Designing a nanobody against a TsaA-like domain

A surface built largely from beta strands poses a mixed chemical problem. Greasy side chains, charged side chains and backbone groups lie close together, and a binder that covers them must replace the hydrogen bonds they would otherwise make with water. Our target, a TsaA-like domain-containing protein, presents such a surface, and our binder is a nanobody. All structures and binding changes here come from computation, not laboratory measurement.

The target sequence is: MEINPIGTAYKKESSDIMKIEIRQDYAEGLEGIDSLKEIVILYWMHELGKKERKKLKVHPRGDPTRPLAGVFTLRSPLRPNPIGVTKVRLVGREENSLFVEGLDAFDESPVVDIKKA

The starting nanobody is: QVQLVESGGGLVQAGGSLRLSCAASGSISSINLYGWYRQAPGKQRDFLAVILRIGVAWYADSVKGRFTISRDNAKNTAYLQMNSLKVEDTAVYYCAATLSVRVPEKYWGQGTQVTVSS

The predicted pose of the binder on its target:
């Protein structure tokens, strides 16, 4: 099984707006996206190490006062495949670049997929 | 209908600066994006910069650090400050605007010539 990143998310420190640059190979998949107010971004949380990815039980929201819970009952990035899933507002497009508000990814995060919200 | 008019082009020596303006007029309530582009003779039109309504800007690598896009939403005008100009910056410069996220139609100006002499 292979997952191919379709693009990269870029962040400016002074803004809530992120740019998602889609690779030319996948650009045709953007046809019609301008009509959507909101989209779902699937991205890889690439700054997690292998040790963090082996954890299967964590404290929800990182709160040590909460009992441990299985990672599959949570949205924690601490999991075997750290795929982020975030609904964002589409605020603009320039060719293969999407400008979105509300993405919680780090700068240079690989984007794996985009879905209708 | 929206019309865009560029101004501020001209002849400048290498190392110099110019400031381009793009005035939008017509039946507009707001502009989502302004962009600046350029086209040298016999070449494809190149993207230079884009600025969103809230003032966030993105640049092509070829002009990052030398050019600055800005906008005045009250005047429906965008600007391109061009510093440290090079002979290879010689081109016709075009402004473009998109009115809303949900209407992707792009409106273009007629262009303004910038000539950089050595």
């Amino acid at each position: 099984m292979e997952i191919n990143p379709i693009g990269t998310a870029y962040k400016k420190e002074s803004s809530d707006i992120m740019k998602i640059e889609i690779r030319q190979d996948y650009a045709e998949g953007l046809e019609g996206i301008d009509s959507l107010k909101e989209i779902v971004i699937l991205y890889w949380m690439h700054e997690l190490g292998k040790k963090e990815r082996k954890k299967l039980k964590v404290h929800p929201r990182g709160d040590p006062t909460r009992p441990l819970a299985g990672v599959f009952t949570l949205r924690s990035p601490l999991r075997p495949n750290p795929i982020g899933v975030t609904k964002v507002r589409l605020v603009g497009r320039e060719e293969n670049s999407l400008f979105v508000e509300g993405l919680d990814a780090f700068d240079e995060s690989p984007v794996v997929d985009i879905k209708k919200a | 209908q929206v019309q865009l008019v560029e101004s501020g082009g001209g002849l400048v020596q290498a190392g110099g600066s110019l400031r381009l303006s793009c005035a939008a007029s017509g039946s507009i309530s707001s502009i989502n994006l302004y962009g600046w582009y350029r086209q040298a003779p016999g070449k494809q039109r190149d993207f230079l910069a884009v600025i969103l309504r809230i003032g966030v800007a993105w640049y092509a690598d070829s002009v990052k650090g030398r050019f600055t896009i800005s906008r005045d939403n009250a005047k429906n005008t965008a600007y391109l400050q061009m510093n440290s100009l090079k002979v290879e910056d010689t081109a016709v410069y075009y402004c473009a605007a998109t009115l809303s996220v949900r209407v992707p139609e792009k409106y273009w100006g007629q262009g303004t010539q910038v000539t950089v002499s050595s």

Numbering runs sequentially along each chain, with no antibody scheme. At the outset, the binder's CDR2 loop rests on target I17 and F99, while CDR3 lies against target D34, S35, K37, L90 and V91. Every replacement is in the binder, and each variant is built from and compared with the current lead, initially this starting design.

Swapped into the current lead, V50→R and I54→P impair predicted binding. These CDR2 residues originally touch target F99 and I17, respectively, and the variant has no reliable placement. A charge beside an aromatic ring or a constrained loop backbone could be responsible.

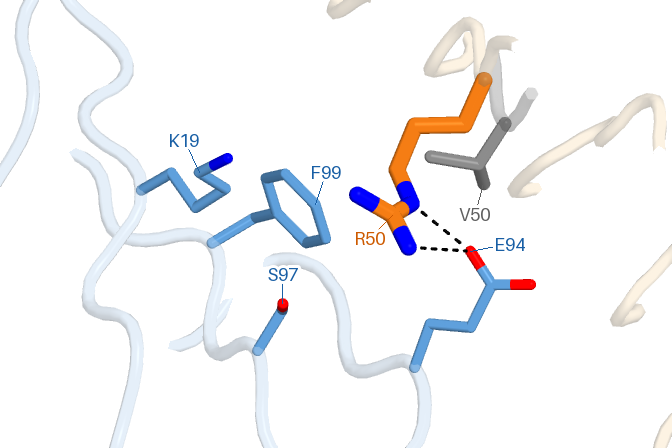
V50→R near target K19, E94 and F99, with the old side chain gray, the new one orange and target residues blue. Dashes in these pictures mark polar contacts in a single prediction; some don't hold up in repeat predictions, and the text doesn't count them.

Introducing L33→F and V50→L is expected to lower binding. In CDR1, L33 only grazes target R93, while V50 meets target F99. Both replacements add hydrophobic bulk, perhaps more than fits, but the resulting pose is too uncertain to tell.

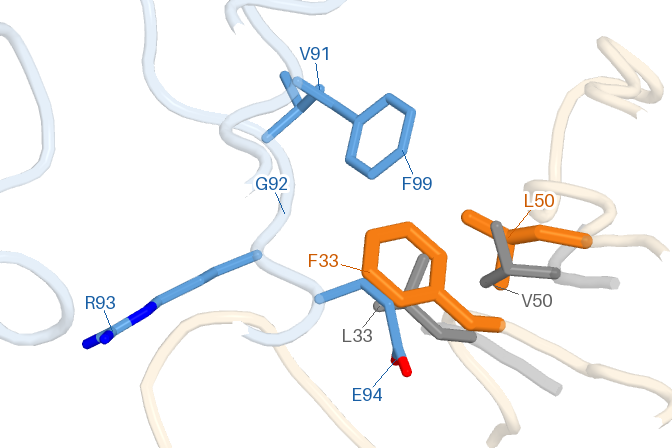
L33→F and V50→L near target G92, R93, E94 and F99.

The prediction for L52→P is reduced affinity. This CDR2 leucine lies against target F99. Proline has less reach and no backbone NH, which may explain why a dependable pose is lost.

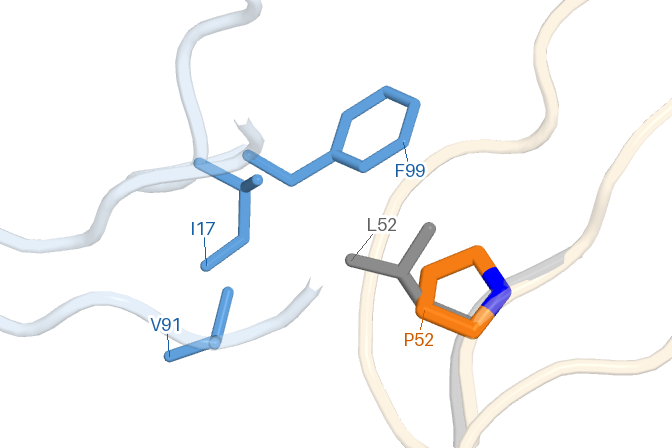
L52→P, laid onto the earlier pose, near target I17, V91 and F99.

Where S30→N is made, modelled affinity is about the same. Neither side chain at this CDR1 position keeps a steady contact with the target, so the exchange probably matters little. The starting design remains the current lead.

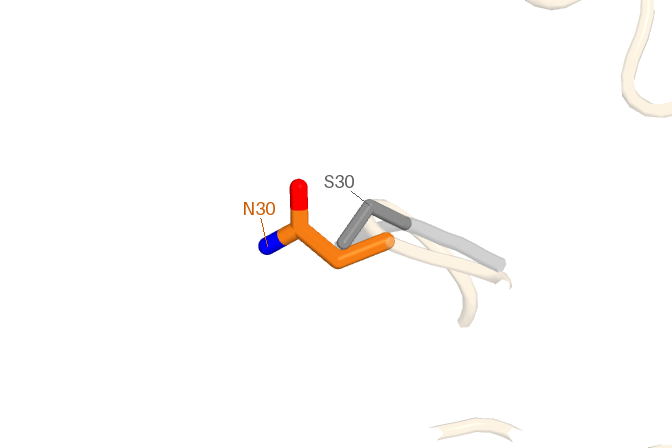
S30→N, with no target residue close enough to draw.

Placed in the current lead, V101→D weakens predicted binding. This CDR3 valine nestles against target L90 and V91, whereas the variant finds no settled position. Stripping water from a carboxylate to meet such nonpolar neighbours is probably costly.

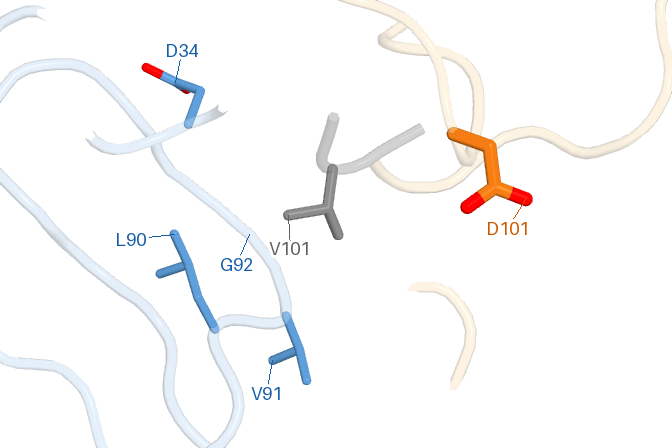
V101→D, laid onto the earlier pose, near target D34, L90 and V91.

Introducing R102→T should lower binding, the model predicts. The CDR3 arginine lies along target S35 and K37. Threonine is short and branches close to the backbone, but without a trustworthy pose we cannot say whether either property matters.

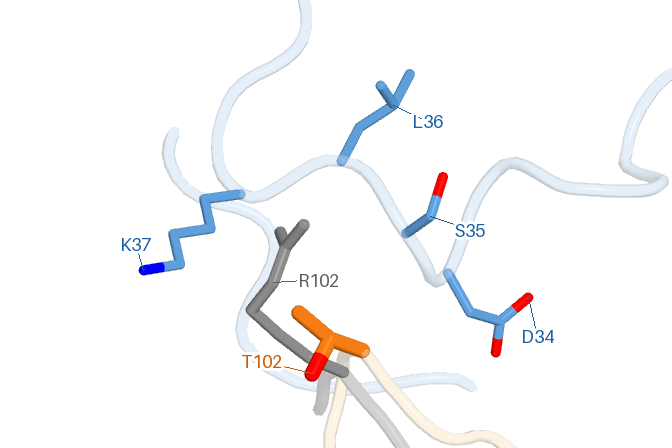
R102→T near target D34, S35 and K37.

N32→T with K106→R is computed to be affinity-reducing. N32 in CDR1 hydrogen-bonds to the backbone of target V91, and K106 in CDR3 forms a salt bridge with target E94. The replacements keep polarity and charge, yet the placement becomes unreliable, so exact geometry may matter at one or both positions.

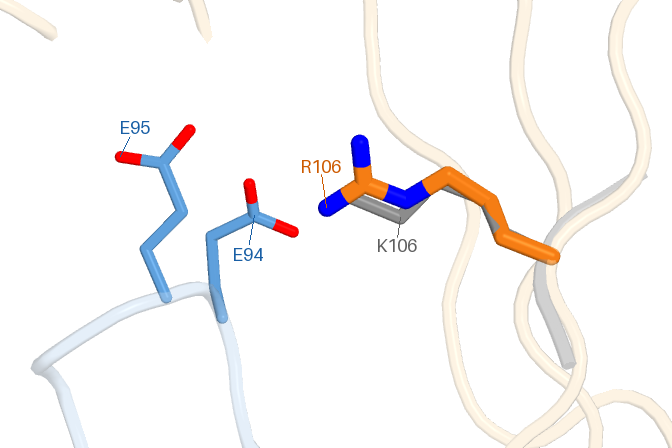
K106→R, laid onto the earlier pose, near target E94 and E95.

Where A57→N and V101→H are made, predicted affinity slips. The backbone of A57 in CDR2 hydrogen-bonds to target K12, and no clear pose survives the changes. Histidine may be too polar or bulky beside target L90 and V91, though its effect is not isolated.

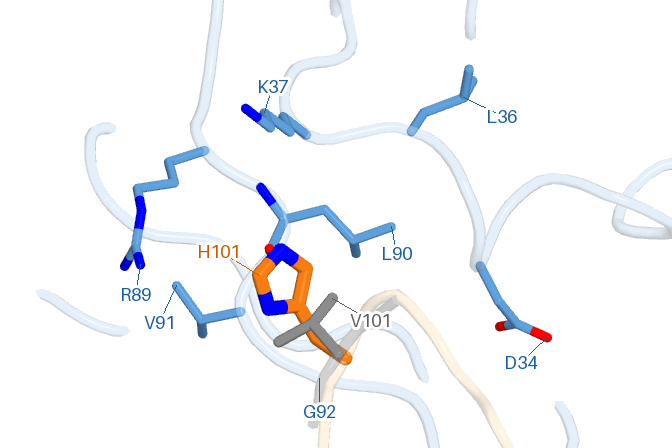
V101→H near target D34, L90 and V91.

Swapped in together, L52→W and R102→K impair modelled binding. Tryptophan greatly enlarges the residue facing target F99, while lysine keeps a positive charge at the position beside target K37. The complex is too poorly defined to assign blame.

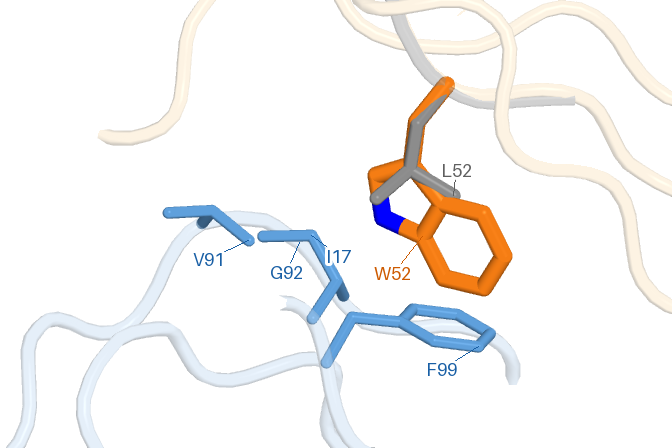
L52→W, laid onto the earlier pose, near target I17, V91 and F99.

Introducing L33→R and R102→F is predicted to lower binding. The first puts a positive charge where leucine brushed target R93, and the second puts a rigid ring where arginine met target S35 and K37. Repulsion or crowding is plausible, although no firm pose confirms either.

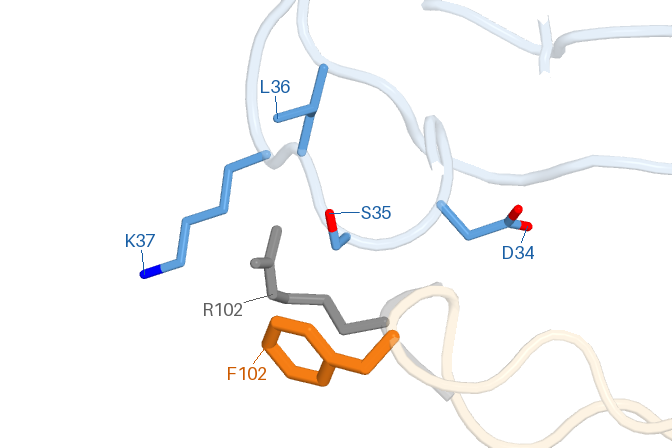
R102→F, laid onto the earlier pose, near target D34, S35 and K37.

For L52→F with V101→A, the prediction is reduced affinity, with no convincing placement. The residue facing target F99 grows, and the one covering target L90 and V91 shrinks. Alanine may leave too little hydrophobic contact, but the pair does not establish that.

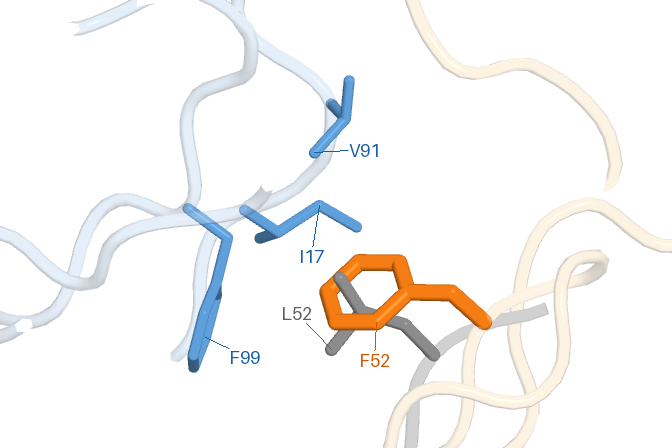
L52→F near target I17, V91 and F99.

Where R102→G is made, predicted affinity climbs sharply. The arginine's contacts with target S35 and K37 give way to a hydrogen bond from the glycine backbone to target R93. Binder V103 now meets target D34, and binder P104 meets target R93. Since threonine alone does not help, removing the charge seems insufficient; glycine's tiny size and flexibility probably let CDR3 settle differently. This variant becomes the current lead.

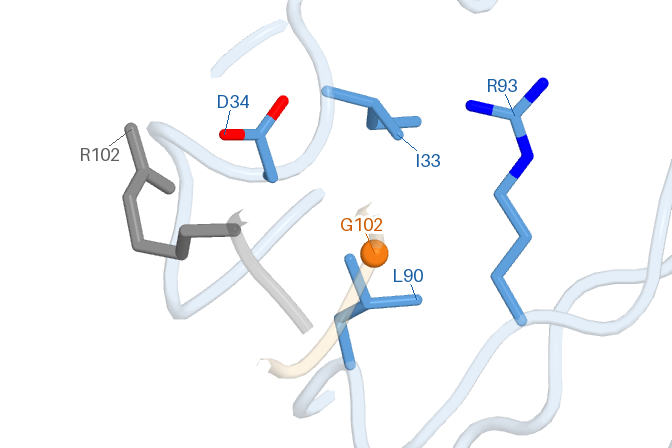
R102→G, with the old binder laid onto the new pose, near target I33, D34, L90 and R93.

Swapped into the current lead, V101→P and P104→R boost predicted binding. P101 keeps the nonpolar contact with target L90 and V91. R104 still lies against target R93, now an encounter of like charges, but also reaches target E95 and forms a salt bridge that may offset the repulsion. Binder Y37 and V50 gain packing against target E94, while binder W58 loses touch with target M18. The credit cannot be divided, and both replacements are carried forward.

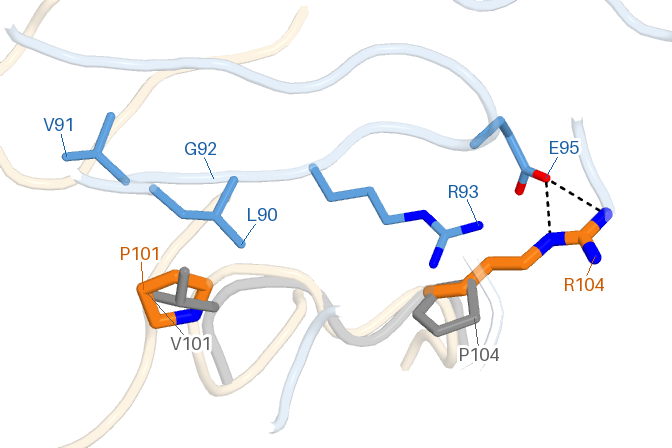
V101→P and P104→R near target L90, V91, R93 and E95.

Introducing L33→N and I54→L is expected to lower binding greatly. N33 trades leucine's packing on target G92 and R93 for a hydrogen bond to the R93 backbone. L54 fails to hold isoleucine's contact with target I17, which binder L52 also loses. Binder W58 regains target M18, but the salt bridge from binder R104 to target E95 disappears. These losses apparently outweigh the gains.

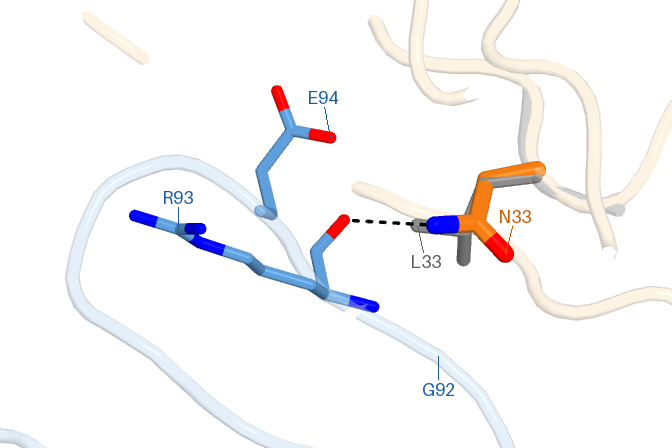
L33→N near target G92, R93 and E94.

L33→I with G102→N is computed to be strongly affinity-reducing, and the pose becomes uncertain. Isoleucine changes the branching beside target G92 and R93. Asparagine restores a side chain where the glycine backbone bonds to target R93, plausibly obstructing that close approach, though either replacement could contribute.

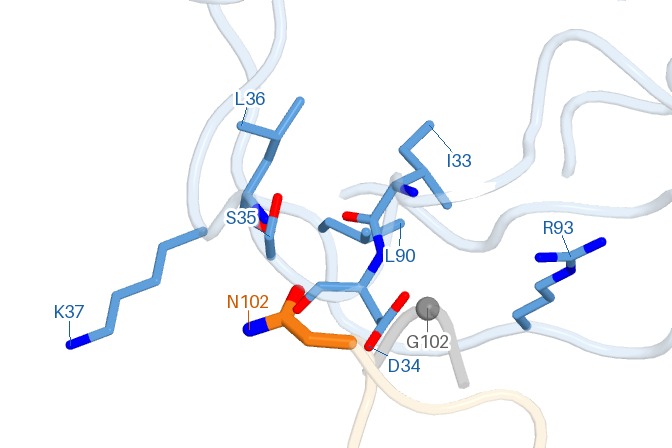
G102→N, laid onto the earlier pose, near target D34, L90 and R93.

Where L33→Q and L52→F are made, predicted affinity climbs, and both are kept. Q33 exchanges packing on target G92 and R93 for a hydrogen bond to the R93 backbone. F52 keeps target F99 and swaps target I17 for V91 and G92, a surface that may suit a flat ring. Binder P101 gains a backbone-to-backbone hydrogen bond with target R93, while binder V50 loses target E94 and F99. N33 made a similar bond in a losing variant, and F52 appeared in another, so their value probably depends on the surrounding residues.

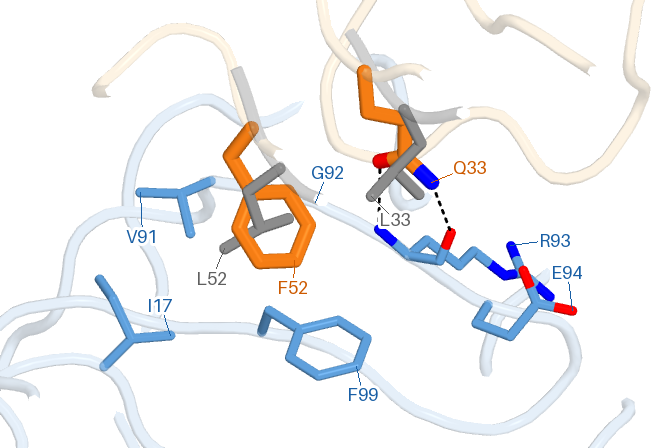
L52→F and L33→Q near target V91, G92, R93 and F99.

The best design overall carries L33→Q, L52→F, V101→P, R102→G and P104→R. It is predicted to bind far better than the start, although its modelled interface is only moderately confident.

Its sequence is: QVQLVESGGGLVQAGGSLRLSCAASGSISSINQYGWYRQAPGKQRDFLAVIFRIGVAWYADSVKGRFTISRDNAKNTAYLQMNSLKVEDTAVYYCAATLSPGVREKYWGQGTQVTVSS

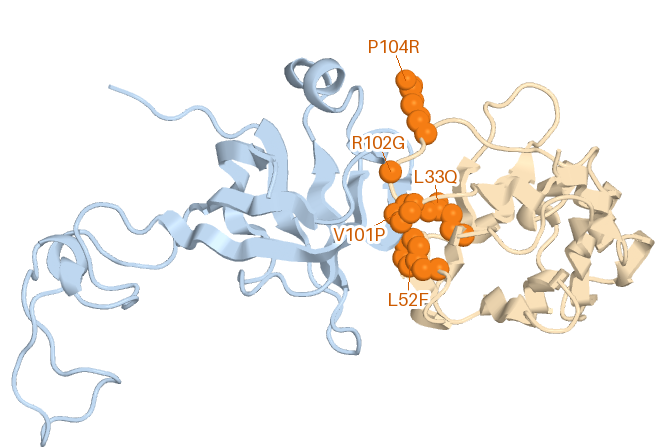
The final complex, with the target pale blue, the binder pale orange and the changed side chains as orange spheres.

What, then, does this target want? The predictions favor close engagement of its strand from L90 to E94. Binder N32 and Q33 offer amides to the backbone of target V91 and R93, compact nonpolar P101 covers target L90 and V91, and G102 bonds to target R93 through its own backbone. That glycine is the only replacement shown to help on its own. Positive side chains at binder 104 and 106 pair with the acidic patch of target E94 and E95, and framework Y37 and F47 also meet E94. Hydrophobic residues complete the interface: binder F52 and W58 on target F99, with W58 extending to Y10, K11, K12 and K19, and binder I54 and V56 on target I17.

The predictions argue against proline at binder 52, an acid at 101 and, less directly, any side chain at 102. They also suggest caution with seemingly conservative changes at 32, 50, 54 and 106, although these were tried only in pairs.